# An antibody Fv against a ribonuclease P protein

Our starting design is an antibody Fv that sits on a largely helical face of its target, the ribonuclease P protein component from Cytophagales.

Here is the target: MKFGFPVTERLKSKKIIQSLFPKGKDAFVYPIKVKYILHPTPSNTPPQVLFTVPKRTFKRAVDRNAIKRLLKEAYRLNKHLLHDEAGSYKIAYIAFVYIAKEKLPFDTIERKTISVFERLKG

And here is the starting design: VH: QVQLVQSGAEVKKPGASVKVSCKASGYIFTYYAIHWVRQAPGQGLEWMGRINPKNGGTKYAPRLQDRVTMTRDTSTSTVYMELSSLRSEDTAVYYCARSYVKLPIFQYWGQGTTVTVSS VL: DVVMTQSPLSLPVTLGQPASISCKSSQSLVNKKGYTFLNWFQQRPGQSPRRLIYEVDIQFSGVPDRFSGSGSGTDFTLKISRVEAEDVGVYYCMQILDGIGTFGQGTRLEIK

This is the structural model for those sequences.
């Protein structure tokens, strides 16, 4: 049971990010929208993850970074819910998009992250 | 595939105890809570309590807490519900149901176990 | 204890018509962290309960779009936009405030 979030799990590939938003699958539980791409077959490789907070909603970088930290922490604590009985992951790449116009408390963001994960199992 | 398979029907006399099992498969047993819910004949659903298999932590309905004990065996991925000092009104179908620990939603239900308490 | 009161307890509906089920709690279901854990279940005759809606208005995957939930505080509603024959059964709301759950009495939906 590990709660680490190493650099290898950070989605940085520009090519993958560019395909993710137009071609990725969707799931949504307010205030969190996700875009994701599945592995061709379930893999022991954990998902690579991106967190985004739109500039149009939060003009100050300090506010966007505060929200990103909350999203990252909620993911870090709950990402174990994404693997199956064999410890394999179905999701290869996932982007979290924060769509609320206000900063929500961590407990709300964590609960909604779990709710989004429930949607991903469907 | 997530499955919760419960033990078979029981017939008990008043004053006895019953222990119903719920065996989990198709997921990581310690990642989710198990709740117990019962339904007397022709009646609605009654929540009895839940257990977190990771640490064994329990929470019970106040009116049952003196008579109910929930335990787990992580080596067999099995949760147990024991109800003591049985009365005729404990006659019911007993269900286990899986939930997230931090988001109490009942995703999957067992098939139910009928417990009959009669003289 | 939080008491959950459903109405109506019996709901005869014509096929294709809407149905609405009310669930009221004896106290606000908004917990200390601002959450409302209010769920809806369907129980068909002779079957285990089946999940429909969680956290007031979030539909479980695989549940038909005709089912929707709404409400806040103490007043909650399950709606079925067009009742189908397979919708016959008993519907329950359930709350979990501070880790203690309680169910409503159930609403029996029947086709006229």
């Amino acid at each position: 049971m590990k709660f680490g979030f190493p650099v290898t799990e950070r989605l940085k590939s520009k090519k993958i990010i560019q395909s993710l938003f137009p071609k990725g699958k969707d799931a949504f539980v307010y205030p969190i929208k996700v875009k994701y791409i599945l592995h061709p077959t379930p893999s022991n490789t954990p998902p690579q993850v991106l967190f985004t907070v739109p500039k149009r909603t939060f003009k100050r970088a300090v506010d966007r970074n505060a929200i990103k930290r909350l999203l990252k922490e909620a993911y870090r604590l709950n990402k174990h819910l994404l693997h199956d009985e064999a410890g394999s992951y179905k999701i290869a790449y996932i982007a979290f998009v924060y769509i609320a116009k206000e900063k929500l408390p961590f407990d709300t963001i964590e609960r909604k992250t779990i709710s989004v994960f429930e949607r991903l199992k469907g | 595939q997530v499955q919760l398979v419960q033990s078979g029907a029981e017939v008990k006399k008043p004053g006895a105890s019953v222990k119903v099992s719920c065996k989990a498969s198709g997921y990581i047993f310690t990642y989710y809570a198990i709740h117990w819910v019962r339904q007397a004949p022709g009646q609605g659903l009654e929540w009895m309590g839940r257990i977190n298999p990771k640490n064994g932590g329990t929470k019970y309905a106040p009116r049952l807490q003196d008579r109910v004990t929930m335990t787990r065996d992580t080596s067999t991925s099995t949760v147990y519900m024991e109800l003591s000092s049985l009365r005729s009104e404990d006659t019911a179908v007993y269900y286990c149901a899986r939930s997230y620990v931090k988001l109490p939603i009942f995703q999957y239900w067992g098939q139910g176990t009928t417990v009959t308490v009669s003289s | 204890d939080v008491v959950m009161t459903q109405s109506p307890l019996s709901l005869p509906v014509t096929l294709g018509q809407p149905a609405s089920i009310s669930c009221k709690s004896s106290q606000s279901l908004v917990n200390k962290k601002g959450y409302t854990f209010l769920n809806w279940f369907q129980q068909r005759p002779g079957q285990s309960p089946r999940r429909l809606i969680y956290e007031v208005d979030i539909q479980f995957s695989g549940v038909p779009d005709r089912f929707s939930g709404s409400g806040s505080g103490t007043d909650f509603t399950l709606k079925i936009s067009r009742v189908e024959a397979e919708d016959v059964g008993v519907y329950y709301c359930m709350q979990i405030l501070d880790g203690i759950g309680t169910f409503g009495q159930g609403t029996r939906l029947e086709i006229k």

Numbering runs sequentially along each chain. Antibody residues are labelled heavy-chain or light-chain, and the rest belong to the target. All structures and binding outcomes are computational predictions, and none has been measured.

In the middle of the interface, heavy-chain Tyr100 lies against Leu81, Ile114 and Glu118, while heavy-chain Leu103 rests on Arg111, Ile114 and Ser115. On one side, CDR-H1 follows the target from His80 to Glu85 and also reaches Lys121. On the other, the light chain lines the helix from Asp107 to Glu118. We make each new design from the best design so far and compare the two.

## Around Glu118 and the Glu85 loop

Introducing heavy-chain Q107R raises the predicted affinity for the target. The glutamine, in CDR-H3, hydrogen-bonds to Glu118. Arginine makes that a salt bridge and also lies against Lys121. This fuller contact with the end of the helix may outweigh what is lost at Glu85 and Ser115, though it doesn't show that the charge itself is needed. We carry the edit forward.

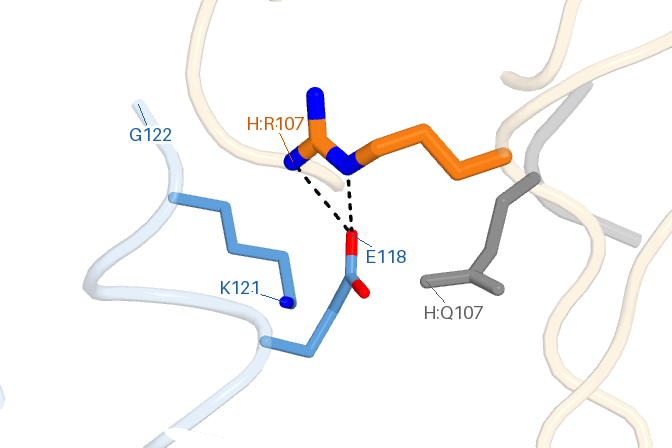
Heavy-chain Q107R, with the old side chain in gray, the new one in orange, and the target's Glu118, Lys121 and Gly122 in blue. In every panel, a dashed line is a polar contact in that particular model; the description keeps to bonds found in a majority of the models.

Heavy-chain G26V is worth a look, because it improves modelled binding. The glycine, in CDR-H1, only grazes Asp84 and Glu85, and valine has no lasting contact of its own. Its neighbours do: heavy-chain Ser25 now hydrogen-bonds to the Glu85 backbone, and heavy-chain Tyr27 settles on Ala86 and Gly87, although the light chain loses polar links to Lys112 and Ser115. Valine restricts the backbone more than glycine, so it may help by shaping the loop. We keep it too.

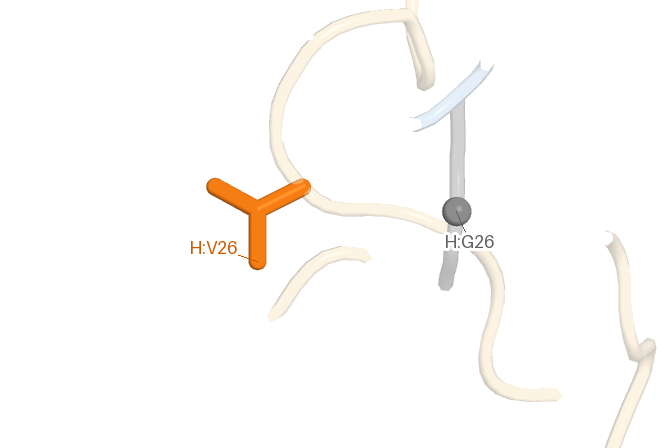
Heavy-chain G26V, with the old binder laid onto the new pose and no target residue near enough to draw.

With heavy-chain Y32F, the computed outcome is a much less stable complex. This CDR-H1 tyrosine rests on Leu81 and hydrogen-bonds to Lys121. Phenylalanine lacks the hydroxyl for that bond and hardly reaches Leu81, and nearby contacts with Glu85 and Ala86 go as well. The hydroxyl seems to help seat the whole loop, so tyrosine stays.

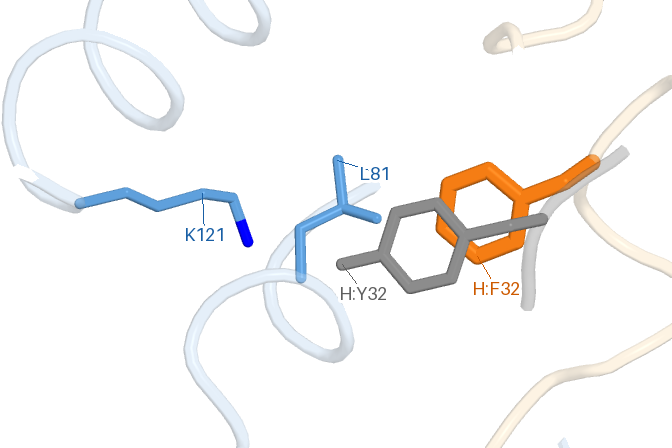
Heavy-chain Y32F beside the target's Leu81 and Lys121.

Introducing heavy-chain R107W + light-chain I58Y lowers the expected affinity. Tryptophan gives up arginine's hold on Glu118 and Lys121 and finds no stable partner. In CDR-L2, the new tyrosine hydrogen-bonds to Lys112, which isoleucine only brushed. Meanwhile, heavy-chain Tyr100 trades Glu118 for Asn78 and His80. The losses around Glu118 are a likely cause, but neither edit is tested alone, and we keep neither.

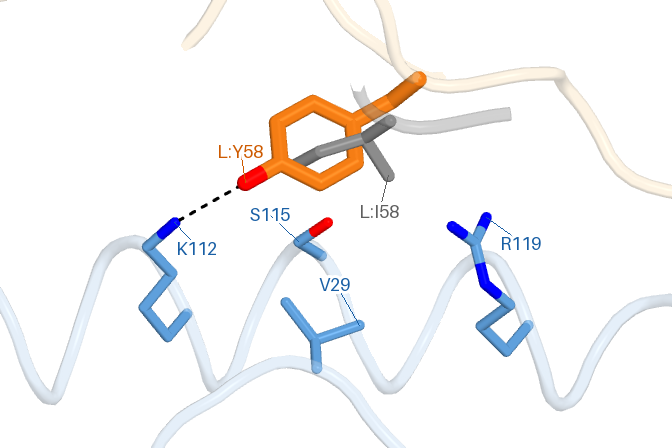
Light-chain I58Y among the target's Val29, Lys112, Ser115 and Arg119.

Heavy-chain Y100W deserves a look, because it severely impairs predicted binding. Tyrosine combines a ring against Leu81 and Ile114 with a hydrogen bond to Glu118. Tryptophan keeps the hydrophobic contacts and touches Lys121, but lets go of Glu118. Heavy-chain Tyr32 also loses Leu81 and Lys121, which suggests that the larger ring crowds it. We stay with tyrosine.

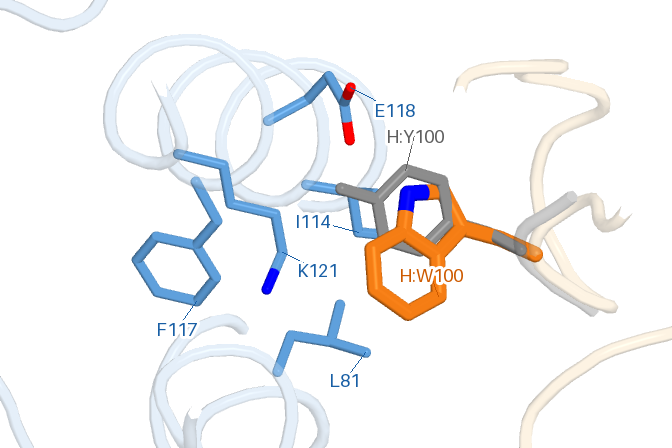
Heavy-chain Y100W with the target's Leu81, Ile114, Phe117, Glu118 and Lys121.

For heavy-chain I28T + heavy-chain R107N, the outcome is a modelled complex about as stable as before. Threonine keeps isoleucine's contact with Glu85 and adds a hydrogen bond to it. Asparagine loses Lys121 and the salt bridge, yet still touches and hydrogen-bonds to Glu118. Light-chain Arg51 now pairs with that glutamate, so gains and losses may cancel. The best design so far is unchanged.

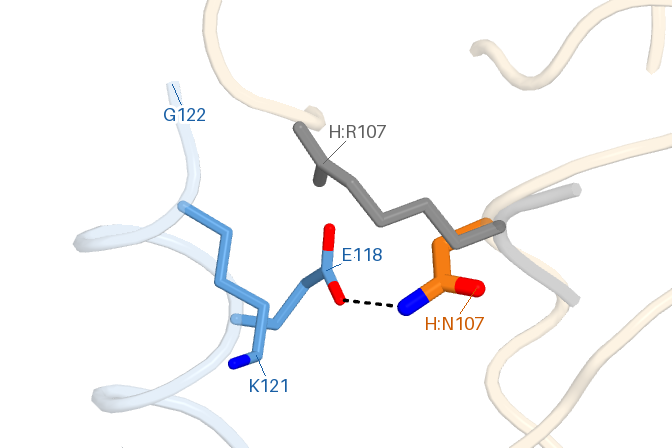
Heavy-chain R107N facing the target's Glu118, Lys121 and Gly122.

Introducing heavy-chain I28T + heavy-chain R107Q keeps the predicted affinity about level. Threonine again hydrogen-bonds to Glu85, glutamine replaces arginine's contacts with a hydrogen bond to Glu118, and light-chain Arg51 again supplies a salt bridge. Notice that this undoes our first edit at no clear cost. The threonine, or the heavy-chain Val26 added since, may compensate. Neither edit is carried forward.

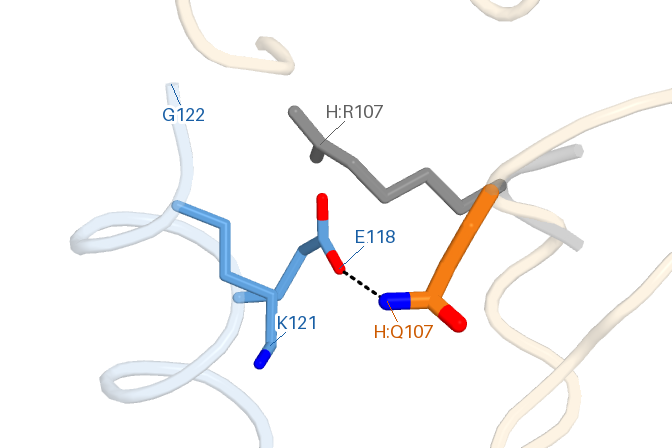
Heavy-chain R107Q near the target's Glu118, Lys121 and Gly122.

Heavy-chain Y27W is worth a moment, because it weakens computed binding. Tyrosine hydrogen-bonds to His83 and lies along His83, Ala86 and Gly87. Tryptophan holds on to none of them, and heavy-chain Ser25 and Ile28 lose their contacts with Glu85. The bulkier ring probably fits poorly against this loop, so we keep tyrosine.

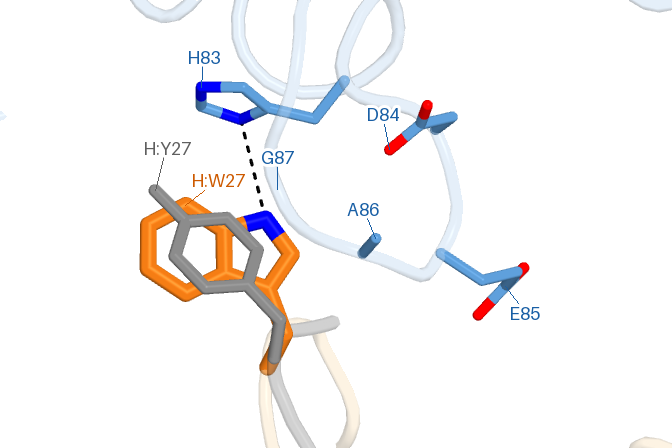
Heavy-chain Y27W alongside the target's loop from His83 to Gly87.

Heavy-chain R107N on its own leaves the predicted stability of the complex about the same. Asparagine again gives up the salt bridge and Lys121, while touching and hydrogen-bonding to Glu118. The light chain regains polar links to Lys112 and Ser115. In this setting, a neutral polar partner for Glu118 appears sufficient. With no gain, we continue with arginine.

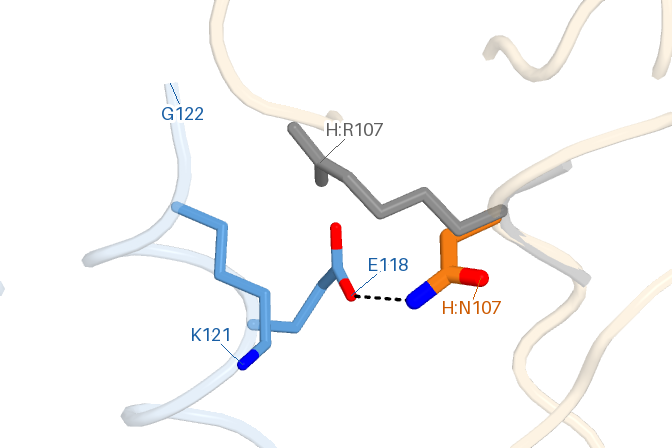
Heavy-chain R107N with the target's Glu118, Lys121 and Gly122.

## Along the helix from Arg111 to Glu118

Introducing heavy-chain K54F + light-chain F37Y raises the modelled affinity. In CDR-H2, lysine has no regular partner, whereas phenylalanine rests on Met1, whose side chain suits an aromatic ring. In CDR-L1, the old phenylalanine only skims Arg111, and tyrosine's hydroxyl allows a hydrogen bond to it. Nearby, light-chain Tyr35 gains a hydrogen bond to Asp107. Either edit or both could be responsible, and both join the best design so far.

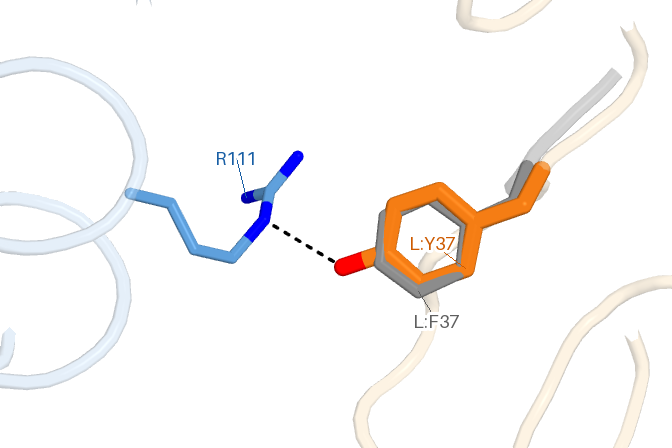
Light-chain F37Y next to the target's Arg111.

Light-chain F60E merits a look, because it greatly impairs predicted binding. This CDR-L2 phenylalanine lies against Glu118, and glutamate replaces that packing with a negative charge beside another negative charge. Repulsion is the natural explanation. Heavy-chain Tyr100 and Arg107 also lose contact with Lys121, so the disturbance seems to spread. Phenylalanine stays.

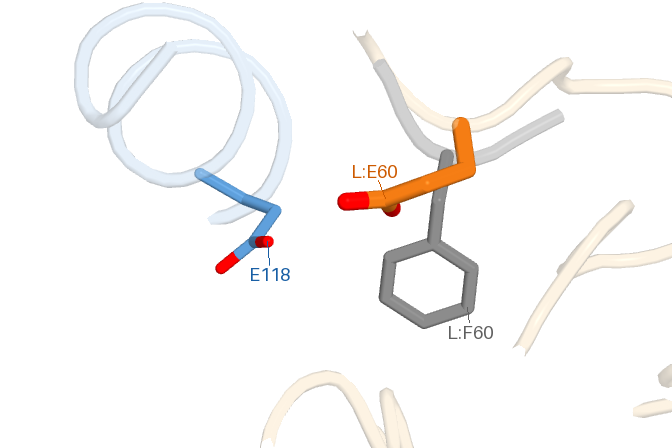
Light-chain F60E beside the target's Glu118.

With heavy-chain L103Y, the computed outcome is a strongly destabilized complex. Its own contacts don't explain this: like leucine, tyrosine rests on Arg111 and Ile114, and it adds a hydrogen bond to Ser115. But heavy-chain Lys102 loses its packing against Glu110 and Ile114, and light-chain Tyr37 loses its bond to Arg111. The ring may be displacing its neighbours, and we retain leucine.

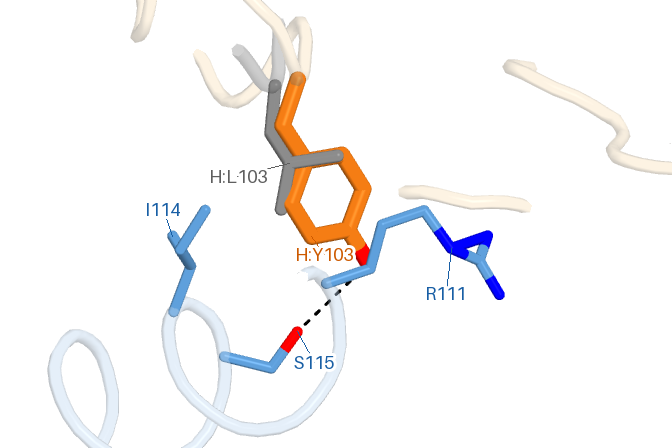
Heavy-chain L103Y with the target's Arg111, Ile114 and Ser115.

## Near His80 and the amino terminus

Introducing heavy-chain Y27F + heavy-chain Y31H sharply lowers the expected affinity. The first edit exchanges packing on Ala86 and Gly87 for a faint touch on Glu85. The second replaces a tyrosine lying on Met1, His80 and His83 with a histidine that meets Phe3, Asn78 and Leu81 and hydrogen-bonds to His80 and the Leu77 backbone. Yet heavy-chain Tyr32 loses its bond to Lys121, and heavy-chain Ser25 its bond to Glu85. CDR-H1 seems to sit less favorably, though we can't assign that to either edit. Both tyrosines stay.

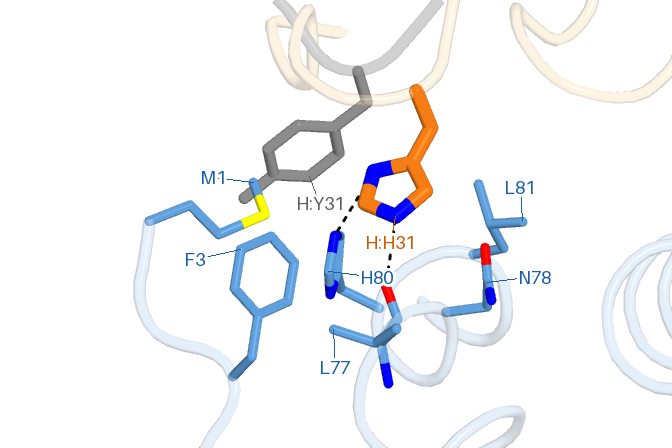
Heavy-chain Y31H, with the old binder laid onto the new pose, among the target's Met1, Phe3, Leu77, Asn78, His80 and Leu81.

Heavy-chain F54Y is worth a look, because it hardly moves predicted binding. Both rings lie against Met1, and tyrosine adds a hydrogen bond to its backbone. That bond may do little more than replace one with water. We keep phenylalanine.

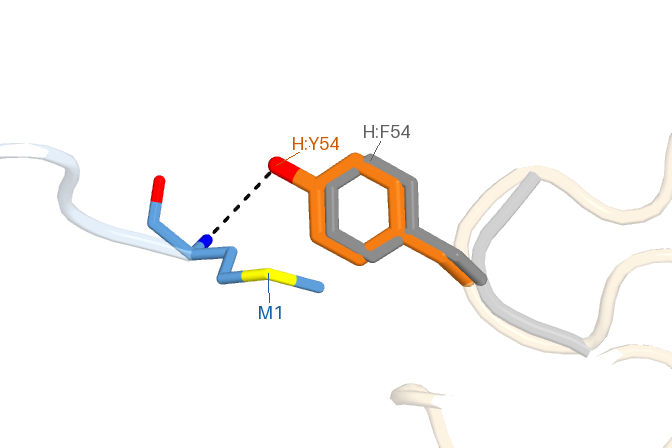
Heavy-chain F54Y at the target's Met1.

## The interface as a whole

The best design overall carries heavy-chain G26V + K54F + Q107R and light-chain F37Y. It is predicted to bind far better than the start, and its interface is modelled with confidence.

Here is its sequence: VH: QVQLVQSGAEVKKPGASVKVSCKASVYIFTYYAIHWVRQAPGQGLEWMGRINPFNGGTKYAPRLQDRVTMTRDTSTSTVYMELSSLRSEDTAVYYCARSYVKLPIFRYWGQGTTVTVSS VL: DVVMTQSPLSLPVTLGQPASISCKSSQSLVNKKGYTYLNWFQQRPGQSPRRLIYEVDIQFSGVPDRFSGSGSGTDFTLKISRVEAEDVGVYYCMQILDGIGTFGQGTRLEIK

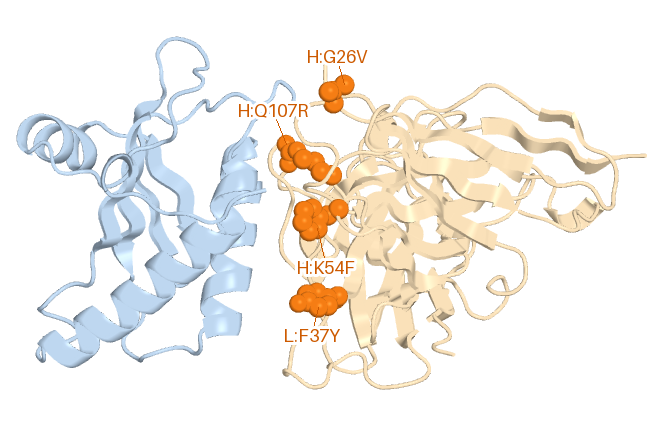
The whole final complex, with the target in pale blue, the binder in pale orange, and side chains that differ from the start as orange spheres.

So what does this target want? At the center, the predictions favor heavy-chain Tyr32 and Tyr100, whose rings cover Leu81 while their hydroxyls reach Lys121 and Glu118, respectively. They favor heavy-chain Leu103 over a larger aromatic against Arg111 and Ile114. Around Glu118, they favor light-chain Phe60 and a hydrogen-bond donor that reaches the glutamate from heavy-chain position 107, where asparagine does about as well as arginine.

At the edges, they favor heavy-chain Val26 and Tyr27 beside the Glu85 loop. They also favor light-chain Tyr37 on Arg111 together with phenylalanine or tyrosine on Met1 from heavy-chain position 54.

The predictions argue against tryptophan at heavy-chain positions 27 and 100, and possibly 107, against removing the hydroxyl of heavy-chain Tyr32, and against the heavy-chain Y27F + Y31H pair. They also disfavor an acid beside Glu118, and a bulkier side chain that gains a hydrogen bond while its neighbours lose their hold.